Q: The target is an IPT/TIG domain-containing protein from Rhizobium: MSKDKAEAEVKIDSLDPDPVEAPLFANKNFKIVGHGFSNKDLEVFISTDKKGSNKISEIKMSIDGHTTTTDDFLMVIAKPELGAPMKTVLWVAVELNGKFQDAKEGFKVV

The starting nanobody, numbered sequentially along its chain, is: QVQLQESGGGLVQAGGSLRLSCAGSGRISSFDLVAWFRQAPGKEREFVSSIKMSDGSTVYRDSVKGRFTIARDNAANAVYLQMNSLKPEDTAVYYCAAIGDEPWTLYWGQGTQVTVSS

Predicted complex (target, then binder):
Amino acid sequence: MSKDKAEAEVKIDSLDPDPVEAPLFANKNFKIVGHGFSNKDLEVFISTDKKGSNKISEIKMSIDGHTTTTDDFLMVIAKPELGAPMKTVLWVAVELNGKFQDAKEGFKVV
Amino acid sequence: QVQLQESGGGLVQAGGSLRLSCAGSGRISSFDLVAWFRQAPGKEREFVSSIKMSDGSTVYRDSVKGRFTIARDNAANAVYLQMNSLKPEDTAVYYCAAIGDEPWTLYWGQGTQVTVSS
């Protein structure tokens, strides 16, 4: 735990709401709580696993505009598209400069 | 083998209305989700509206909200798209699509032409 925290610059503590239930074909706004979110070149994506190894391209993710410059949370928008996995719980993941940082289970396409 | 068939397309004046129907060779209520897409000449196929078959919840493309209504009629074995206040920009081939159970299987209809004249 402590060694992983010392090596990772970005950490996800929780999702708000938890779980995130995102309708197919619609935008879903939600909050990621943690730290390290003021870093540049963050990418947020949905993965099938806790290692962020399988990015789901059919769930479009973006960081919601100029919402804040705080380090403690990130506002994101998810839009599940045709082909997105349904009825399964997925992982919200973050990379910094293409390097996996953390993931949190709790995303579901409905 | 499931087959979807759209009907109800045609030519209509701007401001007019049309109702599209999507029927299946099997029970349409057995799908997880039924949706309408459209494709104008030279453009990519785009999402219009969907209905979740389990609870009736609906999603609309922003440009059709307030003008189009998707509804299901399980007794008639059909899903409808009511299109009101039609604009020339709504001119397209409209496709019914259905997403099955496992993991999900996508079925497309053959399409029905909607033409809105000014």

A: All structures and outcomes here are computed predictions, not laboratory measurements.

Q: What does p.Leu33Ile do in the nanobody's CDR1?

A: Leu33 has no known partner, since the starting design cannot be placed reliably. Computed binding goes up, making this variant the current lead. Ile33 rests against target Leu24, and its branch near the backbone may suit that hydrophobic neighbour.

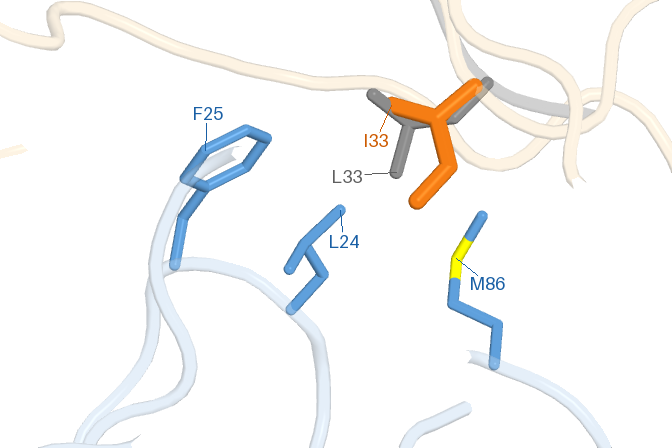
The p.Leu33Ile site, with the old side chain gray, the new one orange, and target Leu24, Phe25 and Met86 blue. Each close-up shows one of several predicted models, with close polar atoms joined by dashes; the text follows the consensus of the predictions, so the two can differ.

Q: In CDR2, Ser50 touches target Phe25. What about p.Ser50Tyr?

A: The modelled interface deteriorates sharply, leaving no dependable binding position. The ring is probably too bulky for the space beside Phe25.

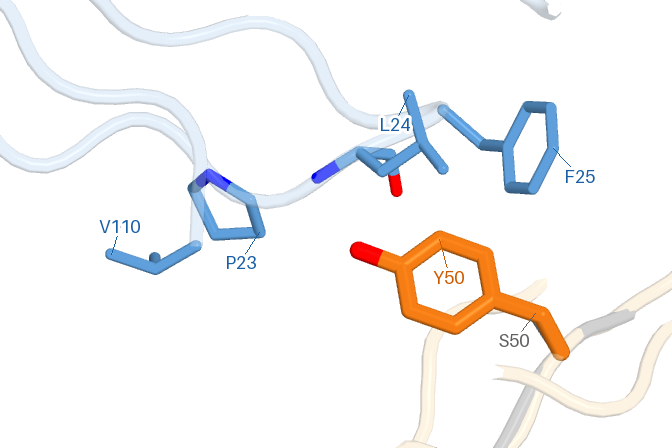
The p.Ser50Tyr variant overlaid on the earlier pose, with target Pro23, Leu24, Phe25 and Val110.

Q: And p.Ile99Arg in CDR3, where isoleucine meets target Phe25 and Leu82?

A: That is a large predicted loss, and the nanobody's placement becomes uncertain. A long, charged side chain likely sits poorly between these hydrophobic residues.

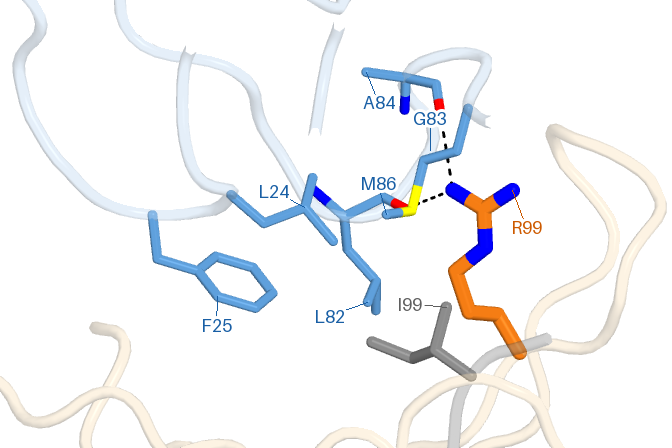
The p.Ile99Arg site with target Phe25, Leu82 and Met86.

Q: How does p.Ser50His fare, at the serine beside target Phe25?

A: It comes out far behind in the prediction, with no convincing complex. Even this smaller ring may crowd the site.

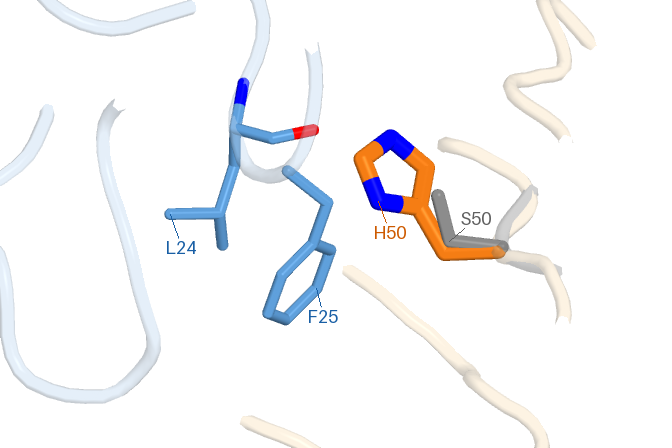
The p.Ser50His variant overlaid on the earlier pose, with target Leu24 and Phe25.

Q: Val59 in CDR2 lies against target Phe25 and Ala26. What does p.Val59Leu do?

A: Computed binding goes down steeply, and no trustworthy arrangement emerges. Both side chains are hydrophobic, so leucine's extra length or different branching is the likely problem.

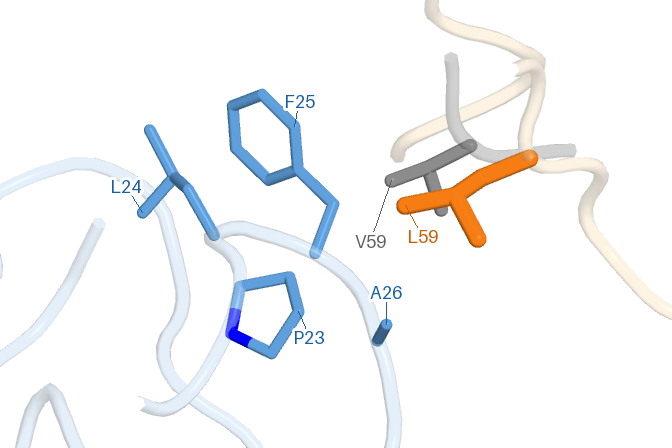
The p.Val59Leu site with target Pro23, Leu24, Phe25 and Ala26.

Q: Asp32 in CDR1 forms a salt bridge with target Lys87. What follows from p.Asp32Trp?

A: A predicted loss. Trp32 contacts target Leu24, Met86 and Val110, while nanobody Trp104 takes over from Asp101 against Met86. The new packing apparently fails to repay the cost of fitting tryptophan and losing the charge pair.

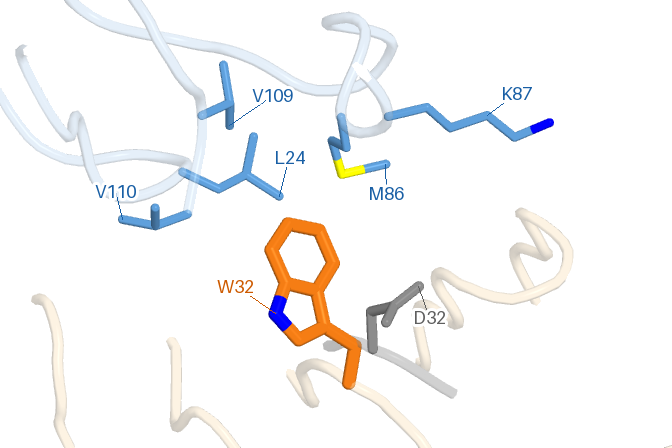
The p.Asp32Trp site with target Leu24, Met86, Lys87 and Val110.

Q: Asp101 in CDR3 touches target Met86 and Lys87, forming a salt bridge with the latter. What about p.Asp101Tyr?

A: Computed binding is about level, and the current lead stays. Tyr101 only grazes Lys87, and nanobody Lys52 brings a like charge near that lysine. Nanobody Ile99 loses target Leu82, but Trp104 gains Met86, which may compensate.

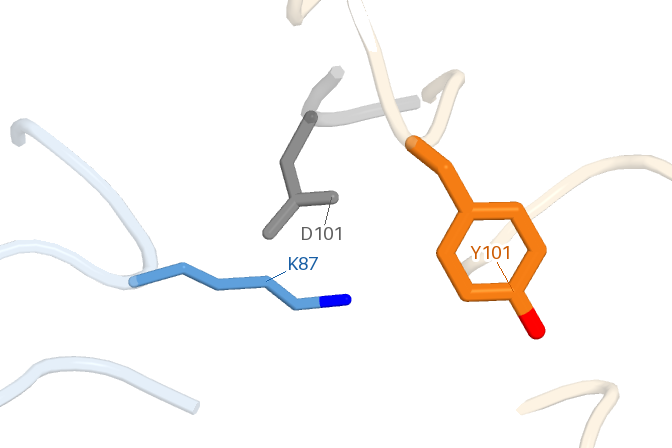
The p.Asp101Tyr site with target Lys87, the old binder overlaid on the new pose.

Q: And p.Asp101Leu, replacing that same partner of target Met86 and Lys87?

A: The modelled interface deteriorates. Leu101 keeps only Met86, nanobody Asp32 also loses its salt bridge, and Ile99 leaves target Leu82. Depriving Lys87 of both acidic partners plausibly contributes.

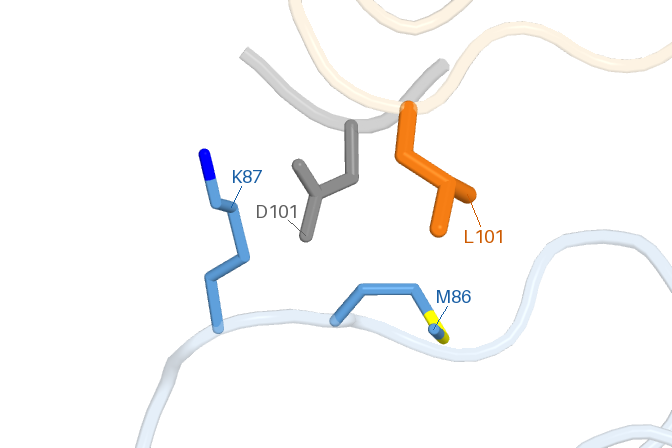
The p.Asp101Leu site with target Met86 and Lys87.

Q: What happens with p.Ile33Ala, at the contact with target Leu24?

A: Computed binding goes far down, and the nanobody has no clear seat. Alanine is probably too short to supply isoleucine's packing.

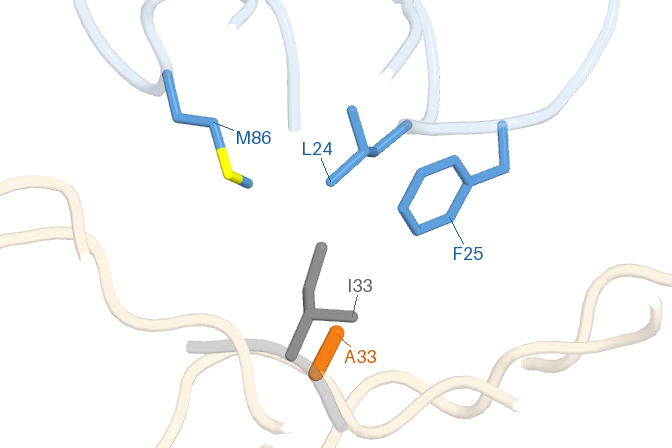
The p.Ile33Ala site with target Leu24, Phe25 and Met86.

Q: What about p.Ser50Asp, where serine meets target Phe25?

A: The predicted loss is large, with no reliable placement. Aspartate is somewhat larger than serine, and burying its charge beside phenylalanine is likely costly.

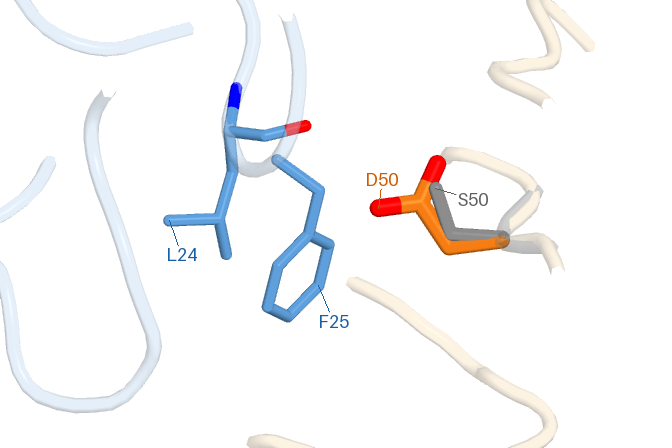
The p.Ser50Asp variant overlaid on the earlier pose, with target Leu24 and Phe25.

Q: How does p.Asp32Tyr fare, replacing the CDR1 salt bridge to target Lys87?

A: It comes out ahead in the prediction and joins Ile33 in the current lead. Tyr32 lies against target Met86, Lys87 and Val110. Nanobody Trp104 replaces Asp101 against Met86, but that also happens with Trp32. The difference may be that tyrosine fits along Lys87, a contact tryptophan lacks.

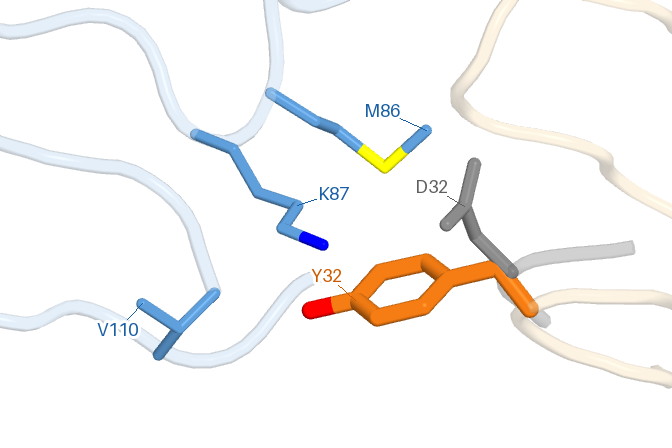
The p.Asp32Tyr site with target Met86, Lys87 and Val110.

Q: Ile99 now touches target Phe25, Leu82 and Met86. What does p.Ile99Arg do here?

A: The modelled interface deteriorates badly. Arg99 hydrogen-bonds to the target backbone at Leu82 and Ala84 and touches Leu82 and Met86, but gives up Phe25. Nanobody Pro103 gains a backbone hydrogen bond with Met86, Trp104 shifts from Met86 to target Pro85, and Val59 and Asp101 lose packing against target Ala26 and Lys87, respectively. The added bonds seemingly cannot make up for the disturbed hydrophobic fit.

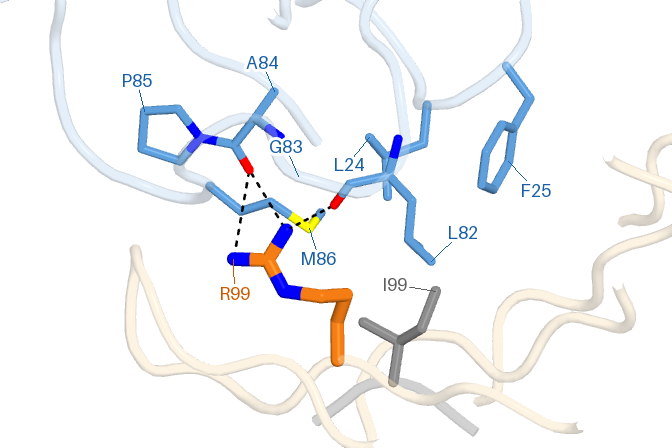
The p.Ile99Arg site with target Phe25, Leu82, Ala84, Pro85 and Met86.

Q: Asp101 now contacts just target Lys87, salt bridge included. What about p.Asp101Met?

A: Computed binding goes down. Met101 leans on target Met86 and Lys87, but its flexible chain may be a poor trade for the charge pair.

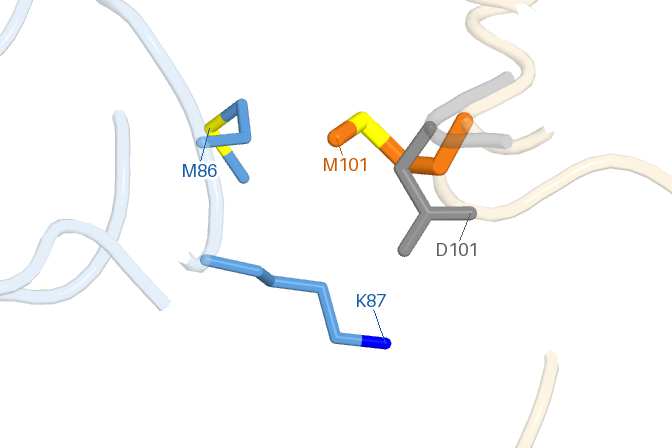
The p.Asp101Met site with target Met86 and Lys87.

Q: And p.Asp101Tyr at that bridge to target Lys87, now that nanobody Tyr32 is present?

A: It falls behind in the prediction. Tyr101 finds no lasting partner, and nanobody Ile99 loses target Phe25. The same mutation is neutral alongside Asp32, suggesting that its cost depends on its neighbours.

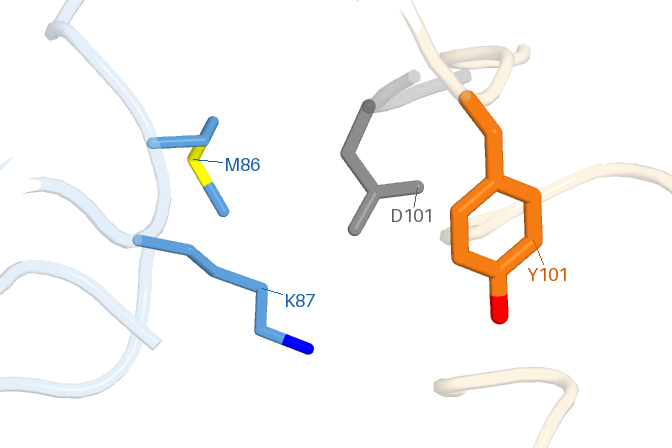
The p.Asp101Tyr site with target Met86 and Lys87.

Q: Trp104 in CDR3 rests on target Gly83 and Met86. What does p.Trp104Gln do?

A: It brings a large predicted gain, and this variant becomes the current lead. Gln104 still touches Met86 and hydrogen-bonds to the target backbone at Ala84 and Met86. Its slender amide probably satisfies polar groups in this loop that the bulky ring cannot.

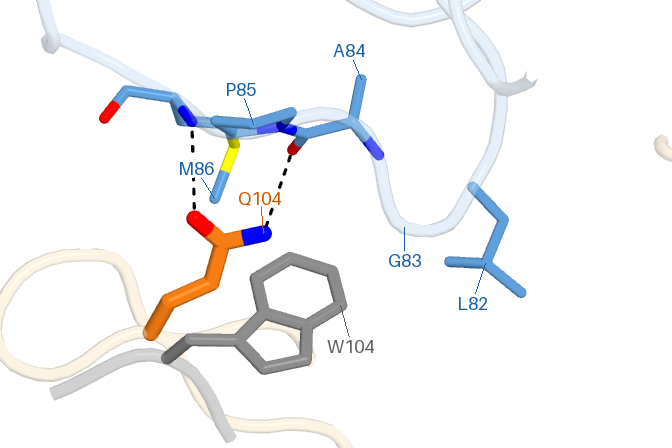
The p.Trp104Gln site with target Gly83, Ala84, Pro85 and Met86.

Q: Ser50 still touches target Phe25. How does p.Ser50Tyr fare in this background?

A: Computed binding drops sharply. Tyr50 contacts target Leu24 and Phe25 and hydrogen-bonds to the backbone of Leu24 and Val110. However, nanobody Val59 loses target Phe25 and Ala26, and Ile99 loses target Leu82, suggesting that the ring pries the surrounding interface apart.

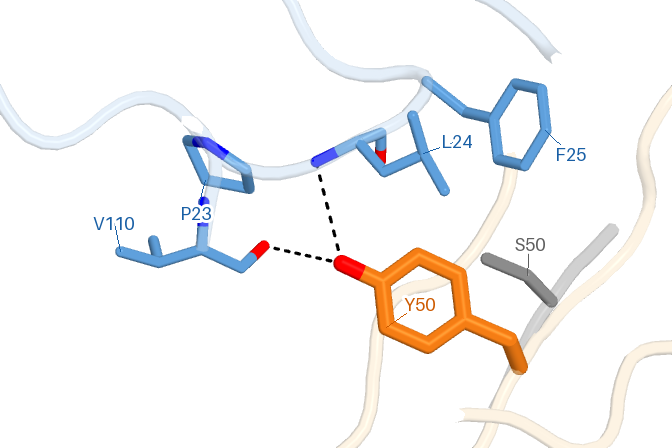
The p.Ser50Tyr site with target Pro23, Leu24, Phe25 and Val110.

Q: What about p.Ile99Val, at the contact with target Phe25, Leu82 and Met86?

A: The result is a predicted loss. Val99 keeps only Phe25. Nanobody Ser50 and Val59 lose Phe25, and Phe37 loses Leu82. Nanobody Phe47 and Val59 pick up target Ala26 and Pro23, respectively, and Gln104 hydrogen-bonds to target Gly83's backbone. With one carbon fewer, the interface seems to settle into a poorer fit.

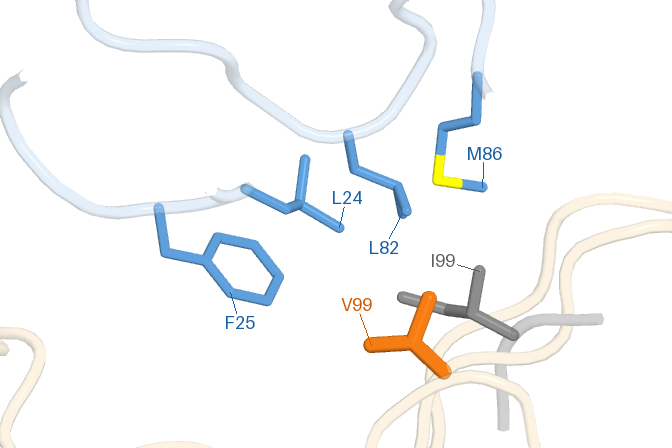
The p.Ile99Val site with target Leu24, Phe25, Leu82 and Met86.

Q: And p.Asp101Ile, where aspartate pairs with target Lys87?

A: The prediction is essentially unchanged, so Asp101 stays. Ile101 touches target Met86 and Lys87, while nanobody Ile99 loses Met86. The salt bridge thus appears replaceable, though the contacts do not explain why isoleucine is tolerated and methionine is not.

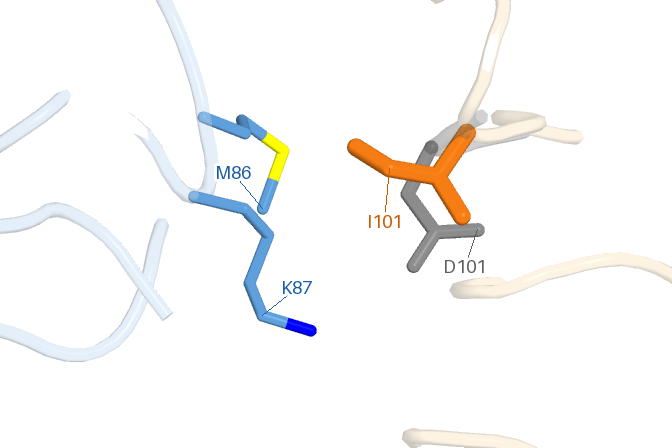
The p.Asp101Ile site with target Met86 and Lys87.

Q: Which design is best overall?

A: The variant carrying p.Asp32Tyr, p.Leu33Ile and p.Trp104Gln comes out far ahead of the start in the prediction, with a confidently modelled interface: QVQLQESGGGLVQAGGSLRLSCAGSGRISSFYIVAWFRQAPGKEREFVSSIKMSDGSTVYRDSVKGRFTIARDNAANAVYLQMNSLKPEDTAVYYCAAIGDEPQTLYWGQGTQVTVSS

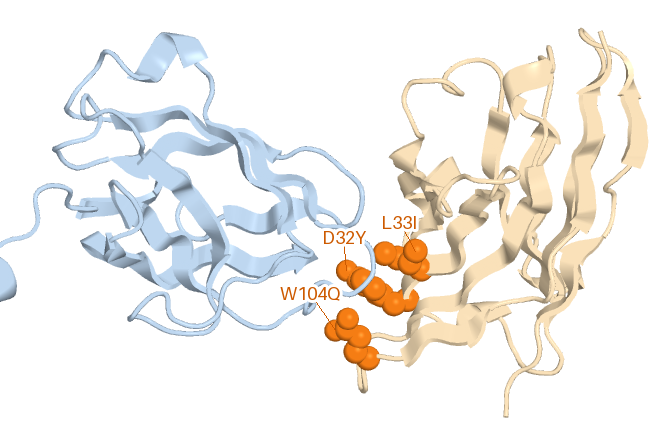
The whole final complex, with the target pale blue, the nanobody pale orange and the changed side chains as orange spheres.

Q: What does this target want from a binder?

A: The predictions favor snug hydrophobic packing on the target loops bearing Leu24, Phe25, Leu82 and Met86. On the nanobody, that means isoleucine at 33 and 99, valine at 59 and a small serine at 50, supported by Leu106 and framework Phe37, Phe47 and Trp108. They also favor Tyr32 against target Met86, Lys87 and Val110, and Gln104 bonding to the target backbone. At nanobody position 101, nothing tried beats aspartate paired with target Lys87.

They disfavor bulk or charge at 50, arginine at 99, shorter side chains at 33 or 99, leucine at 59 and tryptophan at 32. New hydrogen bonds appear to help only when the surrounding packing survives.